The target was a TIGR03086 family metal-binding protein from Actinomycetes.

Target sequence: MPTPDAPPLDLDAPAIDLARLVLGVTEEHLSLPTPCRYPVSVLLVHLIGLSRAFTDAARKLDGPLTRSAPSSADVELAAGWREELPLRLAGLVGGWRDPAAWTGMTVAGGVELPGTVMGVVANNELVLHGWDLAVATGQQIRVAEANVAASWQMVSETPDDPAARRGLFGPVVPVEDQAPLLHRTLGAAGRDPGWVAGAR

Starting nanobody, numbered sequentially along the chain: DVQLVESGGGLVQPGGSLRLSCAASESIVGKYSMAWYRQGPGEQRELVAVILKDGNIYYADSVKGRFTISRDNAKNMVYLLMSNLRPEDTAVYYCNRLRSGPWGQGTQVTVSS

Predicted structure:
Amino acid sequence: MPTPDAPPLDLDAPAIDLARLVLGVTEEHLSLPTPCRYPVSVLLVHLIGLSRAFTDAARKLDGPLTRSAPSSADVELAAGWREELPLRLAGLVGGWRDPAAWTGMTVAGGVELPGTVMGVVANNELVLHGWDLAVATGQQIRVAEANVAASWQMVSETPDDPAARRGLFGPVVPVEDQAPLLHRTLGAAGRDPGWVAGAR
Amino acid sequence: DVQLVESGGGLVQPGGSLRLSCAASESIVGKYSMAWYRQGPGEQRELVAVILKDGNIYYADSVKGRFTISRDNAKNMVYLLMSNLRPEDTAVYYCNRLRSGPWGQGTQVTVSS
């Protein structure tokens, strides 16, 4: 394990790509389904919420924002979301560049975890939801190998057991061993890499 | 199918010690990050101690220096050695894989003068 002089994982690449994907979303996209059960508009609300929560988690702030599970079904997408979400993602990245964020204990989504684990959870949210948004809007995801590998390690270690996966991932979707690591990661996270819009 | 059974709780005086045990029905202790949680009366369940798959260990601030988590991968056992117990440590203690449910029955620890 590296010392606290540097973060174990760099969240810049997936966050920059997610910000790019957000800027590519059009008004016509907002009602489209995504692989994660949310329409695009609700996914954007969710991403704003999680970006705020993981920023606070990096700073070890323990309050209503980090203690609540993200709620997006009852919240309208704010008119300025296109400006807001990239700013929230920049804050998340800035927080997790600090090696101190990866130490000790913290909380997000009402779940207490070591900082070293929480940062990987944040990475996984960026990678998986980046893909959800990309495929729903006809864009291409661009993530670094290190970030995909970290997501794979976390997701592949989640048991294929309905009780263990409840609230996290759907059932494992089989993916060929020779498939790109991103696709294997998606399958382990309950996502079909061949997902096509129109299956709401 | 995997069961996690907690034991070793009881009634102790402040300043006392207890050792909790967690037995797994399958070979999971070395494969997953394991944790102890507790839930006091009328409180939400809180994370107490974590032993990651790679062996790194973390504690909640409230128990740091007093509690020790350990594991025996060969026996599929996780342990929590609790020292210098205080009344606020009174809770039902649970063992599980980190970030996982469902929960077992737990083991009651009561610290009372």

Every structure and effect described here came from a computer prediction of the interface, and none was measured.

## Mutant 1

We began in the binder's CDR3 with Arg97→Pro + Ser100→His + Pro102→Val, and predicted binding was weaker. Arg97 had rested against the target's Pro159, and Pro102 against its Ala163, but the mutant could not be placed reliably. Moving a proline may have reshaped the loop, though no single substitution could be blamed. The starting design remained the incumbent.

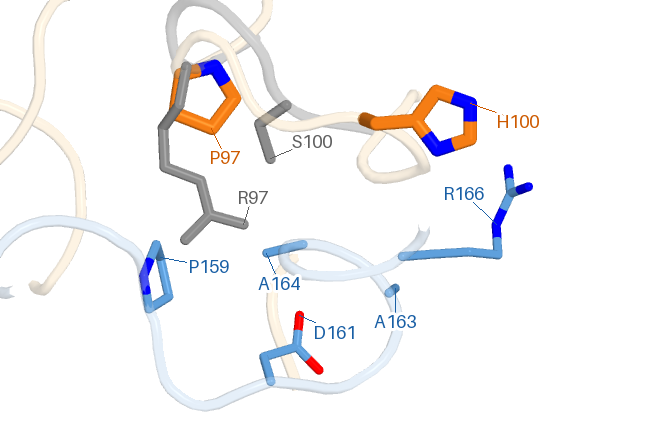
Ser100→His and Arg97→Pro overlaid on the earlier pose near target Pro159 and Ala164, with old side chains gray, new ones orange and target residues blue. Dashes in these pictures mark polar contacts in a single prediction; the text counts only contacts that most of the models share.

## Mutant 2

With Arg99→Leu + Pro102→Trp, computed binding stayed about level. Arg99 had lain against the target's hydrophobic Leu113 and Val121, and leucine kept only Leu113. Tryptophan, despite its size, merely grazed target Ala163, where proline had packed. The pair was not adopted.

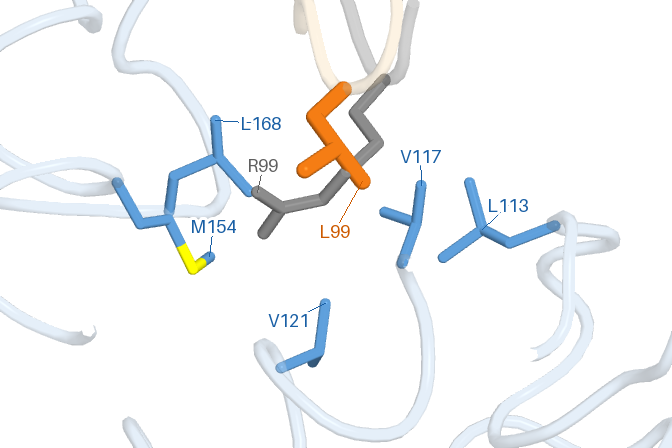
Arg99→Leu beside target Leu113, Val117 and Val121.

## Mutant 3

Next came Leu52→Met + Ile57→Ala + Arg99→Met, and the modelled interface deteriorated. In CDR2, Leu52 had leaned on target Val117, while Ile57 had no consistent partner. No dependable pose emerged, so the contacts could not tell us whether the trouble lay there or in replacing Arg99.

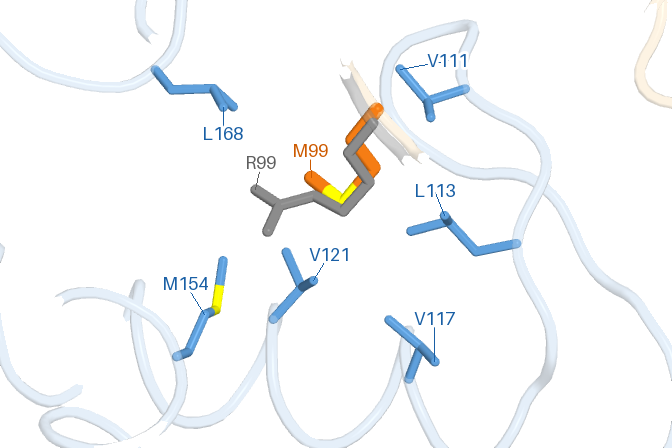
Arg99→Met near target Leu113, Val117, Val121 and Met154.

## Mutant 4

Leu52→Met + Ser100→Val made predicted affinity fall. One substitution put a longer, flexible side chain where leucine had met target Val117, and the other replaced a small polar residue that had skimmed target Ala164. Both were modest changes, yet the binder's placement became uncertain and the cause stayed unclear.

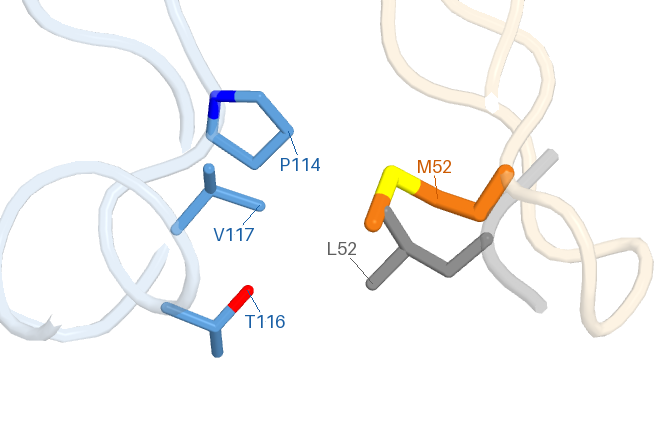
Leu52→Met beside target Pro114, Thr116 and Val117.

## Mutant 5

For Tyr32→Phe + Leu98→Tyr + Gly101→Arg, computed binding went down. Tyr32 in CDR1 had lain against target Glu157 and Pro159, and Leu98 against target Leu113 and Val117. A ring at 98 may have been too bulky, or the loop may have missed glycine's flexibility, but without a trustworthy pose these remained guesses.

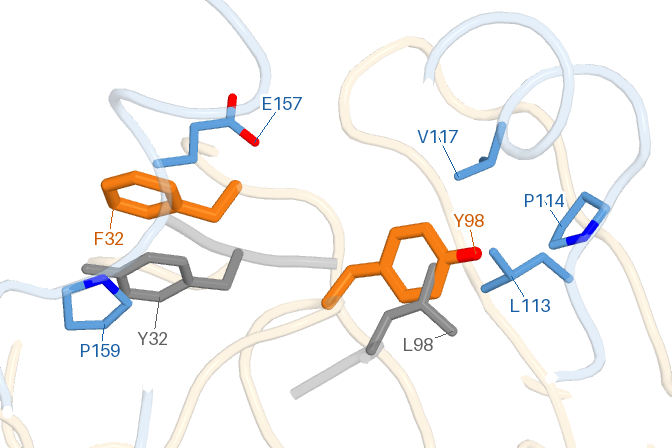
Leu98→Tyr and Tyr32→Phe with target Leu113, Val117, Glu157 and Pro159.

## Mutant 6

Asn56→Arg + Leu98→Phe + Arg99→Asn gave weaker predicted binding, with no settled pose. Asn56 had lacked a steady contact, whereas Leu98 and Arg99 had covered the hydrophobic patch around target Leu113. A rigid ring beside a short polar amide plausibly covered it less well. The starting design was still the incumbent.

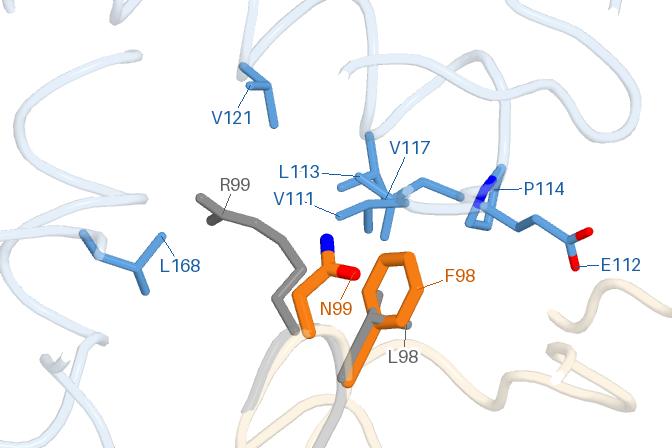
Leu98→Phe and Arg99→Asn overlaid on the earlier pose near target Leu113, Val117 and Val121.

## Mutant 7

With Tyr58→Met + Arg99→Leu + Pro102→Trp, predicted affinity rose sharply, and this became the incumbent. Tyr58 had touched target Pro114 and Thr116, and methionine kept just Pro114. Leu99 now nestled among target Leu113, Val117, Val121 and Met154, while Trp102 rested on Ala163. The binder's Tyr37 gained a hydrogen bond to the backbone of target Glu112, although its Leu52 loosened from Val117.

Mutant 2 had differed only in retaining Tyr58, so methionine made the difference in this background. Perhaps its slimmer, more flexible side chain let the rest of the binder settle into place.

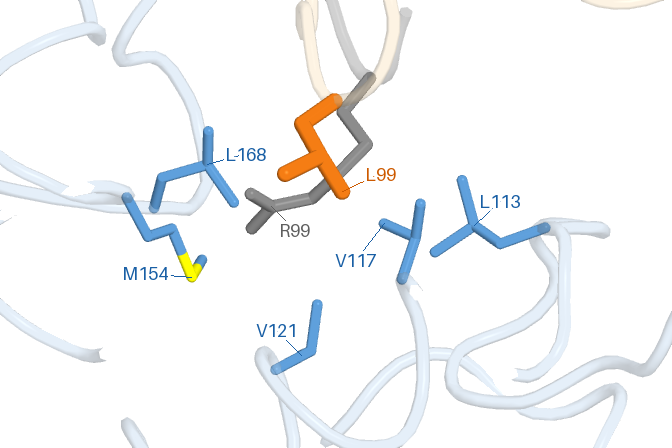
Arg99→Leu among target Leu113, Val117, Val121 and Met154.

## Mutant 8

On that new background, Leu52→His + Tyr59→Glu + Ser100→Thr made the modelled interface deteriorate badly. The original residues had only brushed the target, Leu52 around Val117, Tyr59 at Met105 and Ser100 at Ala164. Added polarity near hydrophobic surfaces may have hurt, but such light contacts hardly explained why the mutant lacked a reliable pose.

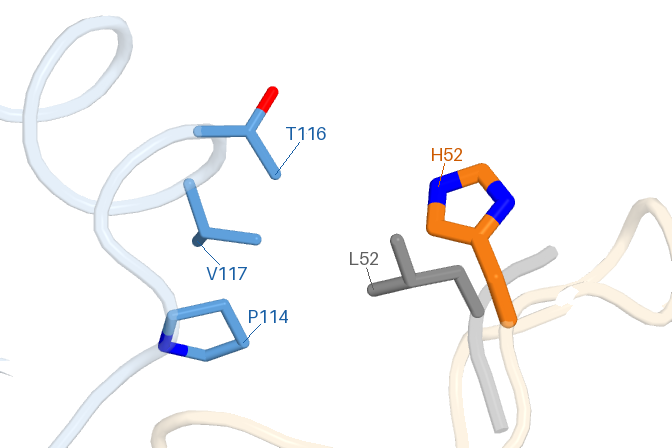
Leu52→His overlaid on the earlier pose beside target Pro114, Thr116 and Val117.

## Mutant 9

Tyr59→Phe + Ser100→Asn + Gly101→Arg left predicted binding essentially unchanged, and the incumbent stayed. All three positions remained at the fringe of the interface. The binder's Leu98 and Trp102 picked up target Pro114 and Arg166, respectively, while its Leu99 lost Val121 and its Asp1 lost Asp161. Those gains and losses may have cancelled out.

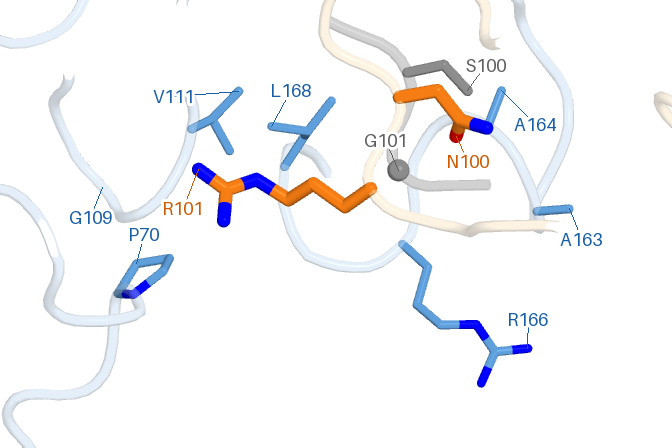
Gly101→Arg and Ser100→Asn near target Ala164, Arg166 and Leu168.

## Mutant 10

After Leu52→His + Arg97→Leu + Leu98→Val, computed binding went down steeply, and no convincing pose remained. Shortening residues 97 and 98 may have withdrawn packing from target Pro159, Leu113 and Val117. Histidine at 52 had now appeared in two large losses, which made it a suspect, though it had company both times.

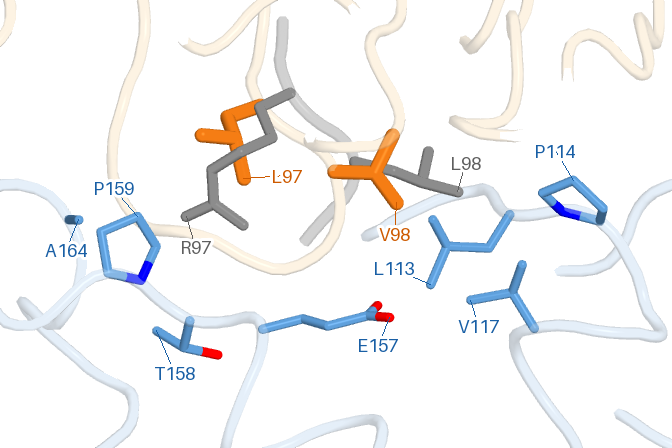
Arg97→Leu and Leu98→Val with target Leu113, Val117, Glu157 and Pro159.

## Mutant 11

Then came Leu52→Lys + Met58→Thr + Trp102→Leu, and predicted affinity fell. Thr58 gave up methionine's packing on target Pro114 and only grazed target Met1, while neither Lys52 nor Leu102 found a steady partner. The binder shifted, its Ser33 gaining hydrogen bonds to target Glu157 as its Tyr37 lost Glu112. The smaller side chains at 58 and 102 may have failed to support the earlier arrangement.

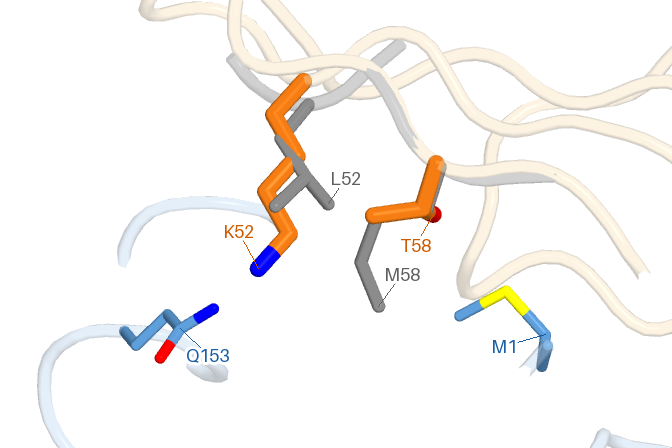
Met58→Thr and Leu52→Lys with target Met1 and Gln153, the old binder overlaid on the new pose.

## Mutant 12

Leu52→Met + Leu99→Ile produced stronger predicted binding, and both were carried forward. Met52 packed against target Val117, which leucine had only skimmed, and Ile99 kept target Leu113, Val117 and Met154 while releasing Val121. Elsewhere, the binder's Ser100 gained a hydrogen bond to the backbone of Ala164 and its Trp102 reached Pro159, although its Tyr37 lost the bond to Glu112. Met52 had also featured in the unsuccessful mutants 3 and 4, so any benefit probably depended on its surroundings.

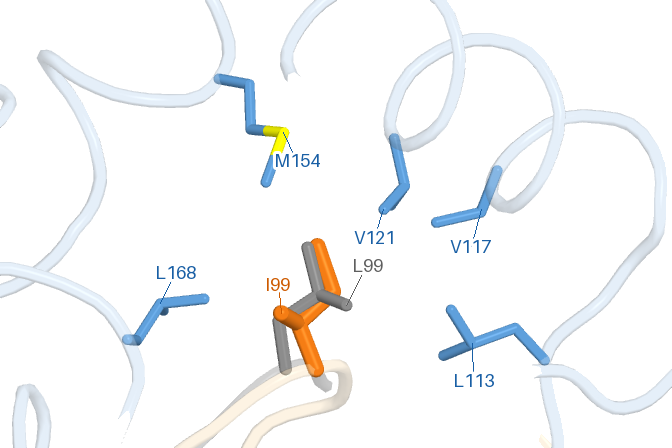
Leu99→Ile among target Leu113, Val117, Val121 and Met154.

## Mutant 13

With Ile57→Leu + Ile99→Leu, the modelled interface deteriorated. Position 57 still had no steady contact, and Leu99 touched the same residues as isoleucine had. The binder's Tyr37 regained target Glu112, but its Leu98 lost Leu113 and Val117, and its Tyr32 lost Pro159. The cost therefore seemed indirect, and could not be assigned to either substitution.

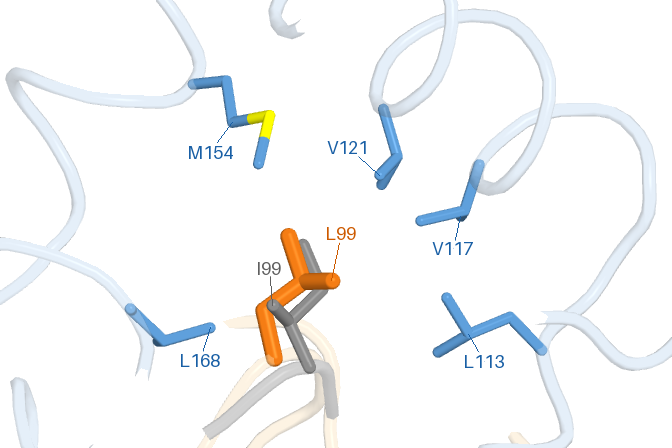
Ile99→Leu beside target Leu113, Val117 and Met154.

## Mutant 14

Leu98→Ile + Ile99→Leu + Ser100→Val sent computed binding up, giving a new incumbent. Ile98 kept only target Pro114, while Leu99 added Val121 to Leu113, Val117 and Met154. Val100 traded serine's hydrogen bond for packing on target Pro159 and Ala164, and the binder's Gly101 now bonded to Ala164, backbone to backbone. Its Tyr37 also recovered the bond to Glu112.

Both Ile99→Leu and Ser100→Val had appeared in losing mutants, which suggested that these neighbouring side chains fitted as a group.

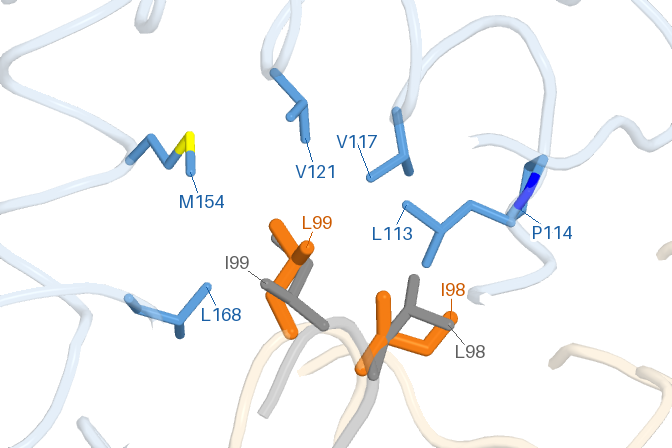
Ile99→Leu and Leu98→Ile with target Leu113, Pro114, Val117, Val121 and Met154.

## Mutant 15

For Tyr32→Ser + Tyr59→Ile, predicted binding was weaker. Serine lost Tyr32's light touch on target Glu157, and Ile59 brushed target Met105 much as tyrosine had. These contacts explained little, though either ring might have helped support the binder's own structure.

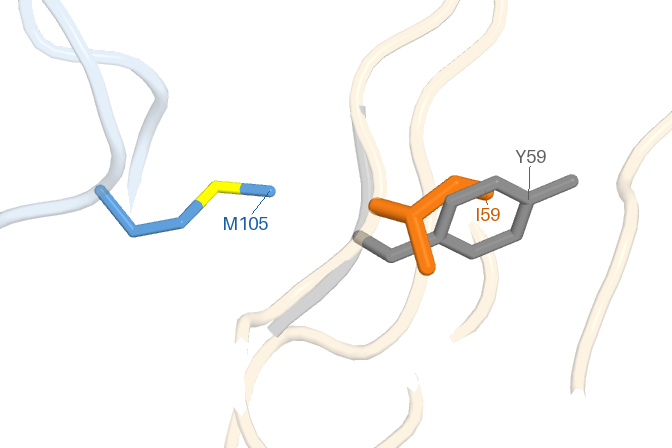
Tyr59→Ile beside target Met105.

## The resulting design

Mutant 14 was the best overall, with a confidently modelled interface and far stronger predicted binding than the start. It carried Leu52→Met + Tyr58→Met + Leu98→Ile + Arg99→Leu + Ser100→Val + Pro102→Trp.

Its sequence: DVQLVESGGGLVQPGGSLRLSCAASESIVGKYSMAWYRQGPGEQRELVAVIMKDGNIMYADSVKGRFTISRDNAKNMVYLLMSNLRPEDTAVYYCNRILVGWWGQGTQVTVSS

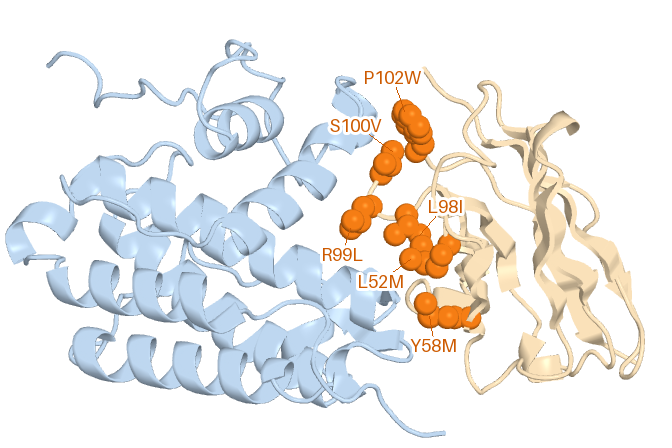
The whole final complex, with the target pale blue, the binder pale orange and side chains that differ from the start as orange spheres.

So what did this target want? The predictions favored nonaromatic, hydrophobic side chains on its hydrophobic patch: leucine at binder position 99 among Leu113, Val117, Val121 and Met154, with methionine at 58 and isoleucine at 98 against Pro114. Methionine at 58 had the clearest individual support, in the company of Leu99 and Trp102. On the target surface formed by Pro159, Ala163 and Ala164, they favored a compact valine at 100 and a broad tryptophan at 102, which also hydrogen-bonded to target Asp161.

Retained binder residues completed the interface. Leu47 lay against target Met105, Glu112 and Leu113, and Val50 against Pro114. Lys53 supplied a positive charge for a salt bridge with target Glu157, while Arg97 and Tyr37 hydrogen-bonded to the target backbone at Glu157 and Glu112, respectively.

The predictions disfavored mutants with aromatic rings at 98, histidine or lysine at 52, smaller residues at both 58 and 102, or replacements for Tyr32 or Arg97. Each of those changes came with others, so they were warnings about combinations more than verdicts on single residues.